Reading mutations in a minibinder against a molybdate transporter ATPase

A glutamate on the target meets a cluster of tyrosines from the starting binder, with a lysine beside it and hydrophobic side chains nearby. The target is the ATPase component of an ABC-type molybdate transport system from Echinicola, possibly just one domain of it, and the binder is a 72-residue minibinder. All structures and binding outcomes here are computed rather than measured.

Target sequence: MNKFTGHIKDINSSDQMSLVTIQLQGDVAIQSLVIDTPTTAPYLQKGSPIEVLFKETEVLIGTSVPKNWSIENNIAGHIVAIKPGKLLSRLRIETASGVLVALISTESLTSLALALDMAVVAAIKTNEVMLSPL

Starting binder: DMEEYQEYLRLKKQVNQMIYEGKTKKEILDFIDSIENPKIRAALIREFLLDVVIYKDMGYGGPNDPYYNILR

Predicted complex (target, then binder):
């Protein structure tokens, strides 16, 4: 489980949902889509400290951000460790907010020629990002 | 159905929160079994059991790892 600590920077709500922007360390922001609003959940306030959580299997890895693409969370970093497996490989990526972990297919690792020290972008959909109140 | 998707997303995030909190495999399966919607229940069972297989195969589940209790 990837975990980062930050604070709520912005909240945009409609009906039962909110798109929450969290400020992390290192001038990195991440968005989470939650089934809560400021009226239903007291933790949804600007400035509130919060943990951001997402599974290693939900992290997409690319060599750049595509020009035309719908994923809102794109975190720049570089590869600091690779644990190869038969079908899945684990990447550790150093980012401005800390170390991020991704589990990707070993075939993708090979086809993208991913290697240590390589600059990459970690992408995470807003619906795969969880918030845990502190 | 948008309401069904929102319910699924909320319950999926709740299962993932239970994993982070160190709940056992039994506790999580019991929670999923209590879900009234059979489509959501089936999807979350499949997703959770796949996670168990993947994380076990990748060598997760050390004593300080959030996945410890679901891999035992």
């Amino acid at each position: 489980m990837n975990k980062f600590t930050g604070h709520i920077k912005d909240i945009n709500s409609s009906d039962q949902m909110s798109l929450v922007t969290i400020q992390l360390q290192g001038d990195v922001a991440i968005q989470s889509l939650v089934i809560d609003t400021p009226t239903t959940a007291p933790y949804l306030q600007k400035g509130s400290p919060i943990e951001v959580l997402f599974k290693e299997t939900e992290v997409l890895i690319g060599t750049s951000v595509p020009k035309n693409w719908s994923i809102e969370n794109n975190i720049a970093g570089h590869i600091v460790a690779i644990k190869p497996g038969k079908l899945l490989s684990r990447l550790r990526i150093e980012t401005a907010s800390g170390v991020l972990v991704a589990l990707i297919s070993t075939e993708s690792l090979t086809s993208l020629a991913l290697a240590l020290d390589m600059a990459v972008v970690a992408a995470i959909k807003t619906n795969e990002v969880m918030l845990s109140p502190l | 159905d948008m309401e069904e998707y929102q319910e699924y997303l909320r319950l999926k995030k709740q299962v993932n929160q239970m994993i982070y909190e160190g709940k056992t495999k039994k506790e999580i399966l019991d929670f999923i079994d209590s879900i009234e919607n059979p489509k959501i229940r089936a999807a979350l069972i499949r997703e959770f059991l796949l996670d168990v297989v993947i994380y076990k195969d990748m060598g997760y589940g050390g004593p300080n790892d959030p996945y410890y209790n679901i891999l035992r």

Each candidate adds mutations to the best binder so far, called the incumbent.

Is p.Gln17Met expected to keep, gain or lose binding? It is likely to gain, and becomes the incumbent. In the binder's first helix, glutamine hydrogen-bonds to target Ser132, whereas methionine rests against target Leu53 and Met130. Covering these hydrophobic side chains is probably worth more than the polar bond.

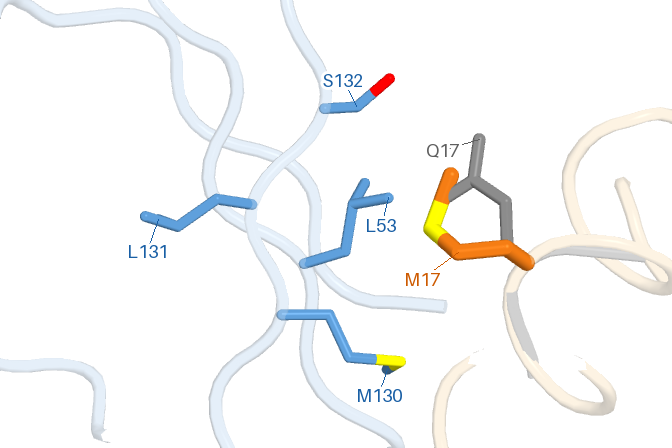
The p.Gln17Met site, with the old side chain gray, the new one orange, and target Leu53, Met130 and Ser132 blue. Each close-up shows one of several predicted models, with close polar atoms joined by dashes; a bond that most other predictions lack is treated as absent in the text.

Does p.Tyr55Phe undermine what the incumbent does well? No, it is predicted to build on it, and is kept. This third-helix ring loses its hydrogen bonds to target Glu56 but still lies against that residue and target Leu103, while binder Pro66 leaves target Met1. Perhaps the hydroxyl's bonds do not repay the cost of removing it from water.

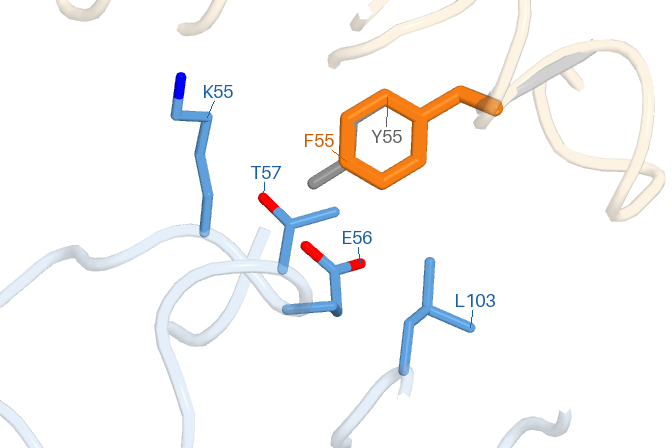
The p.Tyr55Phe site with target Glu56, Thr57 and Leu103.

What is p.Gln6Met likely to do to binding? Likely nothing, so the incumbent stays. Methionine keeps this first-helix position against target Met17 and Ile35 and also reaches target Gln16, with no evident benefit.

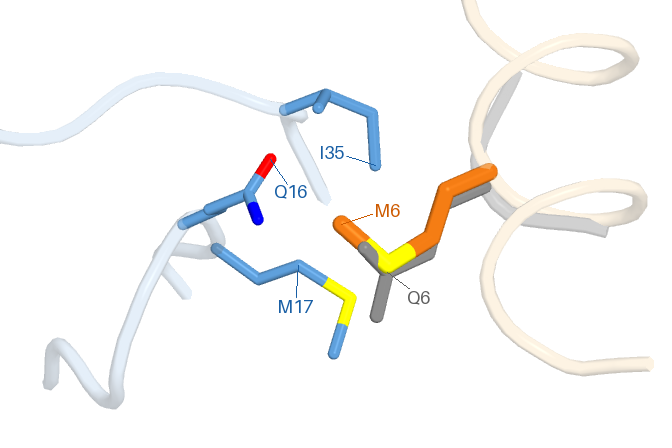
The p.Gln6Met site with target Gln16, Met17 and Ile35.

What consequence does p.Ile54Val + p.Tyr60Phe have? Predicted binding is essentially unchanged, and neither is kept. The shorter valine holds target Leu88 but releases target Thr57, which binder Phe55 picks up. In the binder's loop, Phe60 loses a hydrogen bond to target Glu56 yet preserves the ring's packing, suggesting that the hydroxyl is dispensable here.

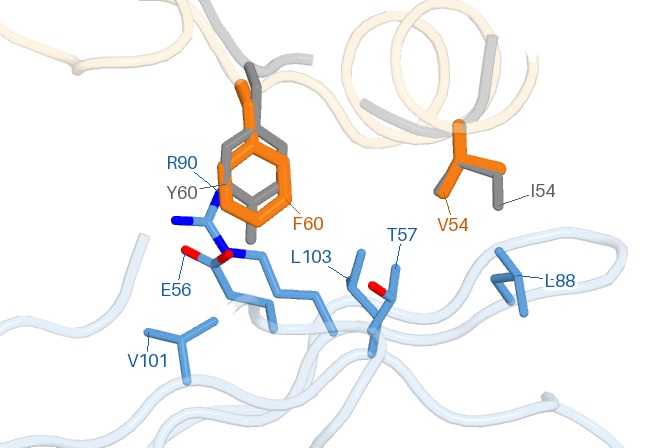
The p.Ile54Val + p.Tyr60Phe sites with target Glu56, Thr57, Leu88, Arg90 and Leu103.

How should p.Ile19Lys rank against the incumbent? Far below it in predicted binding. The isoleucine only grazes target Met1, but lysine brings a positive charge close to target Lys55. Repulsion is the likely problem, and binder Asn16 also loses its hydrogen bond to that target lysine.

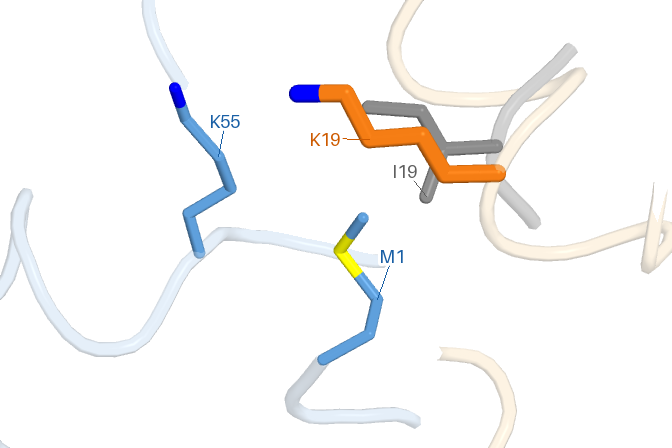
The p.Ile19Lys site with target Met1 and Lys55.

In which direction does p.Ile54Thr move binding? In neither, by prediction, so it is set aside. Threonine merely brushes target Thr57, Leu88 and Leu103. Binder Phe55 again takes up target Thr57, which may offset the looser fit.

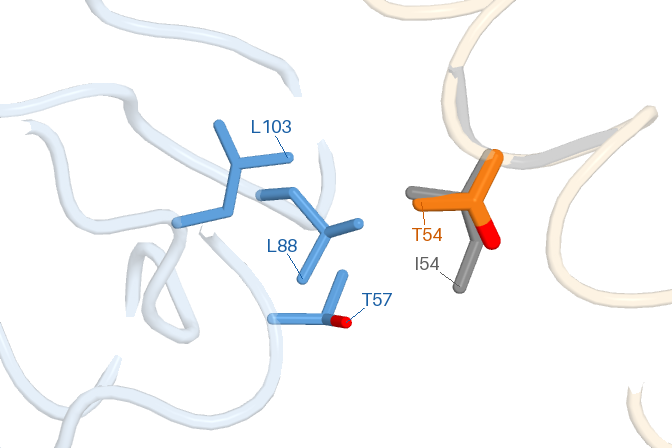
The p.Ile54Thr site with target Thr57, Leu88 and Leu103.

Should we expect p.Arg10Lys to keep, gain or lose binding? It is likely to keep it, and the incumbent stands. Both side chains lean on target Ile35, presumably through their similar hydrocarbon stems.

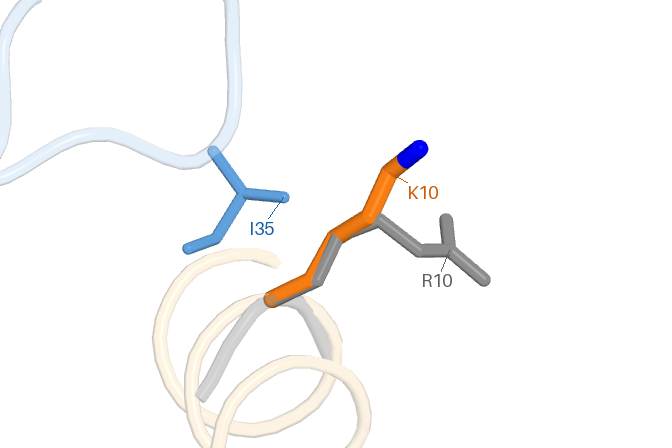
The p.Arg10Lys site with target Ile35.

Does p.Leu9Val + p.Arg10Phe + p.Phe55Trp undermine the incumbent? Yes, predicted binding falls sharply. In the incumbent, Leu9 and Arg10 cover target Ile35, and Phe55 meets target Glu56 and Leu103. The candidate cannot be placed reliably on the target, so there are no new contacts to reveal which mutation is responsible.

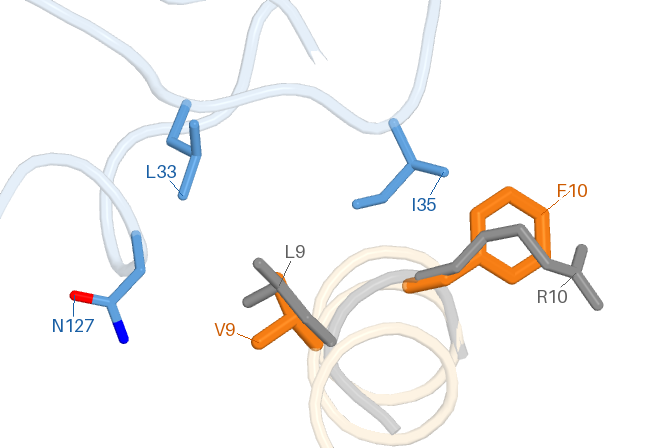
The p.Leu9Val + p.Arg10Phe sites with target Leu33, Ile35 and Asn127.

What is p.Tyr67Met likely to do to binding? Likely diminish it greatly. This loop tyrosine lies against target Met1 and Glu56, hydrogen-bonding to the former's backbone and to the glutamate. Methionine finds no lasting contact, binder Tyr60 loses its hold on target Glu56, and binder Asp65 comes near that like charge. Tyr67 therefore seems to anchor the binder's loop.

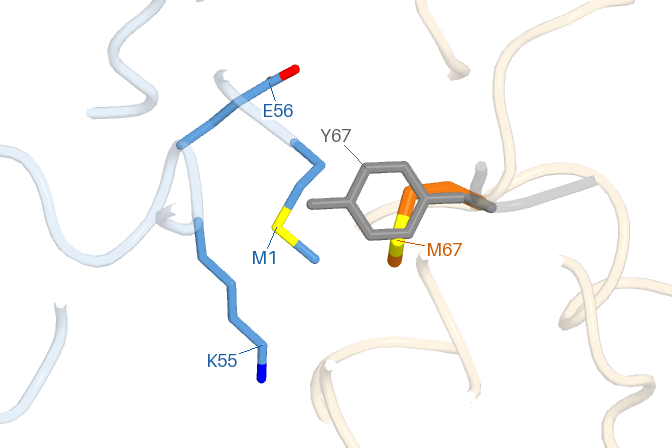
The p.Tyr67Met site with target Met1, Lys55 and Glu56.

What follows for binding from p.Gln6Met + p.Ile45Thr + p.Pro66Val? It is predicted to strengthen, and all three are carried forward. Binder Met6 again adds target Gln16, Val66 lightly touches target Met1, and position 45 stays off the interface. Since p.Gln6Met alone makes no difference, the gain probably depends on its companions or on the combination.

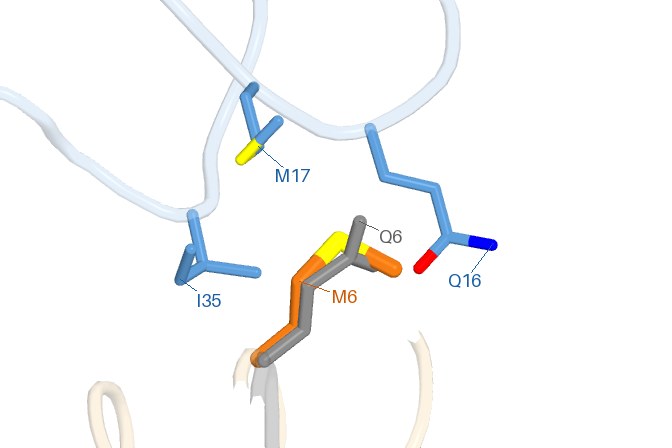
The p.Gln6Met site with target Gln16, Met17 and Ile35.

Where should p.Lys23Tyr + p.Leu50Ala rank? Above the incumbent in modelled binding, so it takes over. Neither binder position, one in a loop and one in the third helix, engages the target steadily before or after. The contacts do not explain this gain.

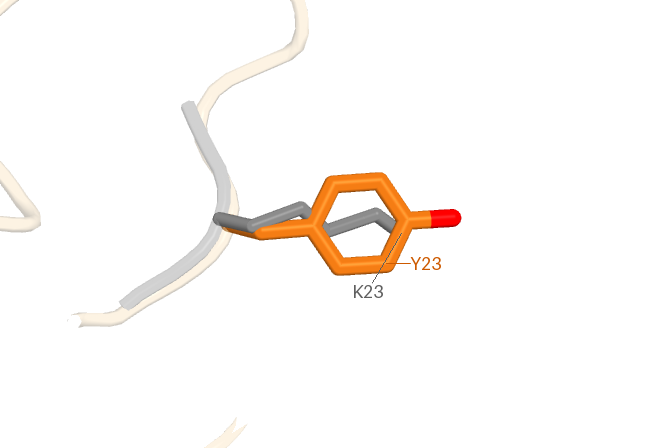
The p.Lys23Tyr site, with no target residue near enough to draw.

Which way does p.Glu3Lys + p.Ile19Ser + p.Tyr60Leu move binding? Steeply downward, by prediction. The first two mutations remove a hydrogen bond to target Gln16 and a faint contact with target Met1. Binder Leu60 still touches target Glu56 but loses the hydrogen bond, along with target Arg90 and Leu103. The missing ring is a plausible cause, though it is not tested alone.

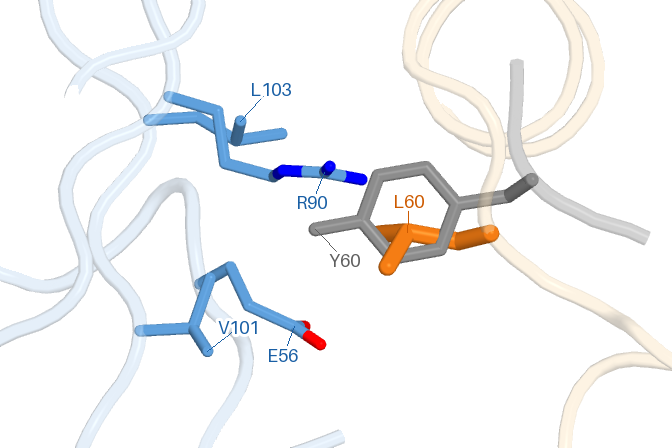
The p.Tyr60Leu site with target Glu56, Arg90 and Leu103.

Would p.Lys39Arg keep, gain or lose binding? It is expected to keep it, leaving the incumbent in place. The swap preserves charge at a third-helix position where neither side chain holds the target.

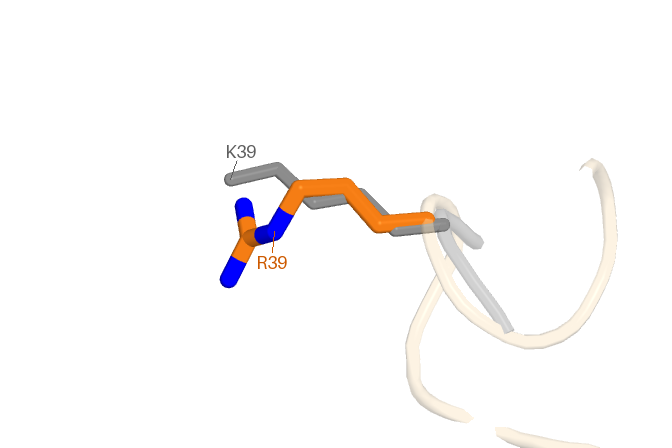
The p.Lys39Arg site, with no target residue near enough to draw.

Does p.Glu3Ser + p.Leu9Phe + p.Tyr60Ile undermine the incumbent's binding? Yes, severely, in the prediction. Binder Phe9 adds target Leu33, but Ser3 loses the bond to target Gln16, and Ile60 abandons target Glu56 while keeping target Arg90 and Leu103. This again suggests a need for a ring at binder position 60, although both candidates lacking it also lack Glu3.

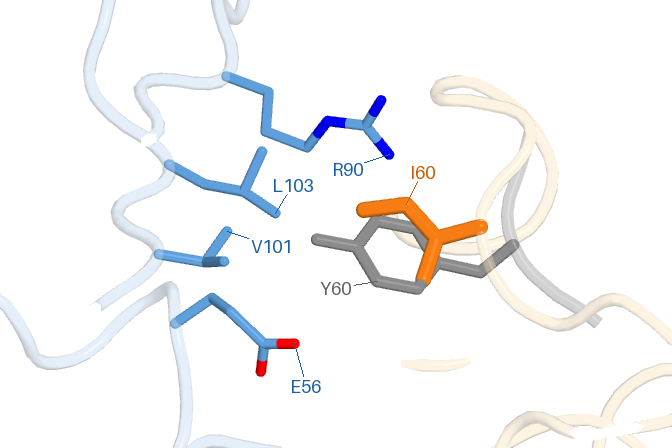
The p.Tyr60Ile site with target Glu56, Arg90 and Leu103.

What is p.Lys13Leu + p.Ile54Phe + p.Tyr67Thr likely to do? Likely weaken binding greatly, and no trustworthy bound arrangement emerges. Leucine cannot reproduce binder Lys13's hydrogen bonds to the backbone of target Leu33 and Val129, and phenylalanine adds bulk where isoleucine meets target Leu88. Losing binder Tyr67 might be enough on its own, but the effects cannot be separated.

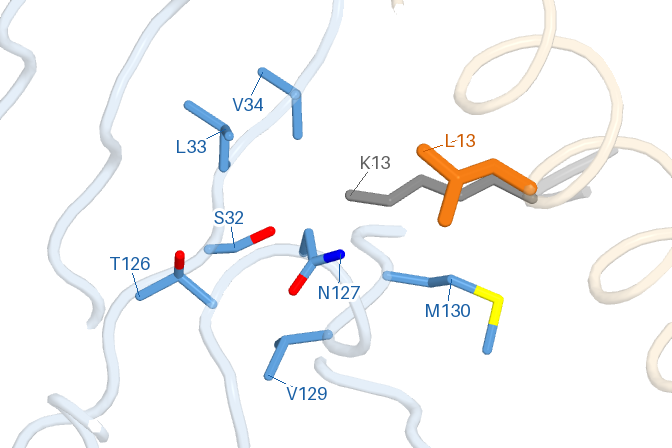
The p.Lys13Leu site with target Leu33, Val129 and Met130.

What consequence does p.Tyr8Glu + p.Arg46Ala + p.Tyr68His have? Computed binding becomes stronger, and this candidate is the new incumbent. None of these positions contacts the target steadily, before or after. However, binder Glu47 gains a salt bridge to target Lys55, despite also nearing the like charge of target Glu58. Removing the neighboring arginine may free Glu47, though no candidate isolates that effect.

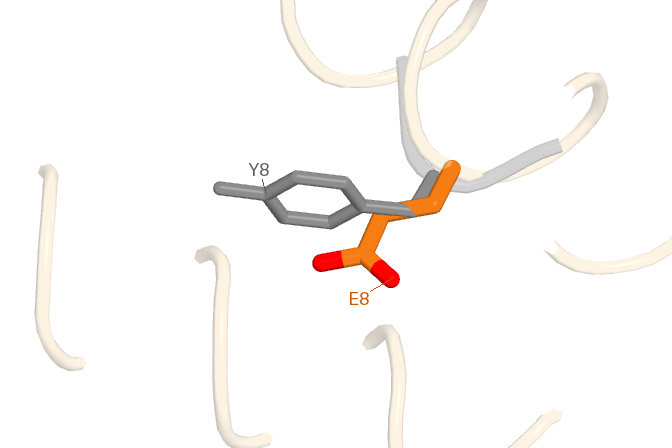
The p.Tyr8Glu site, with no target residue near enough to draw.

How should p.Leu9Tyr + p.Tyr20Phe + p.Tyr60Phe rank against the incumbent? Below it in predicted binding. Binder Tyr9 bonds to the backbone of target Leu33, while binder Lys13 switches from there to the backbone of target Asn127. The new phenylalanines keep their packing but lose hydrogen bonds to target Glu51 and Glu56, respectively. Because an earlier candidate tolerates Phe60, suspicion falls more on binder positions 9 and 20.

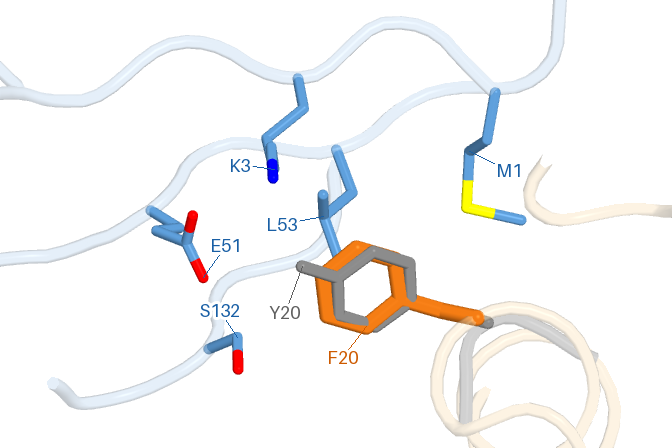
The p.Tyr20Phe site with target Met1, Lys3, Glu51 and Leu53.

The best design overall carries p.Gln6Met + p.Tyr8Glu + p.Gln17Met + p.Lys23Tyr + p.Ile45Thr + p.Arg46Ala + p.Leu50Ala + p.Tyr55Phe + p.Pro66Val + p.Tyr68His. It is predicted to bind far better than the start, with a confidently modelled interface.

Final binder: DMEEYMEELRLKKQVNMMIYEGYTKKEILDFIDSIENPKIRAALTAEFLADVVIFKDMGYGGPNDVYHNILR

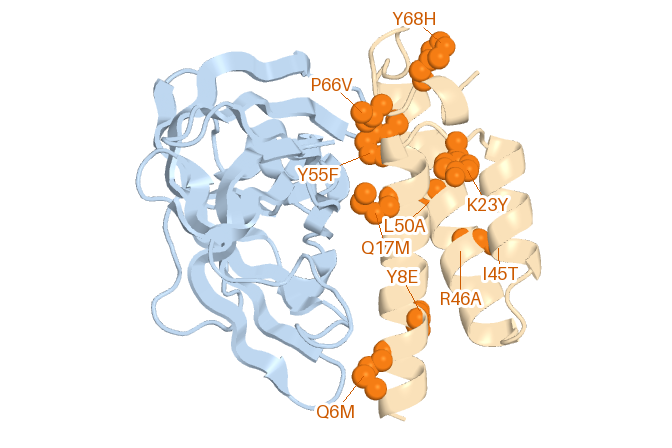
The final complex, with the target pale blue, the binder pale orange and the mutated side chains as orange spheres.

Along the binder's first helix, the predictions favor hydrocarbon at positions 6, 9 and 10 over target Ile35, and methionine rather than glutamine at 17 against target Leu53. The best design also retains Lys12 paired with target Glu128, Lys13 bonded to the target backbone and Tyr20 bonded to target Glu51, though none is tested alone.

Around target Glu56, they favor aromatic binder residues: phenylalanine at 55, probably tyrosine or phenylalanine at 60, and tyrosine at 67. Binder Met58 covers target Leu88 and Leu103, while binder position 54 tolerates smaller side chains. Target Lys55 is met by the binder's acidic Glu47 and Asp51. The predictions argue against placing positive charge beside that lysine, and against trading the loop's rings at 60 and 67 for non-aromatic side chains.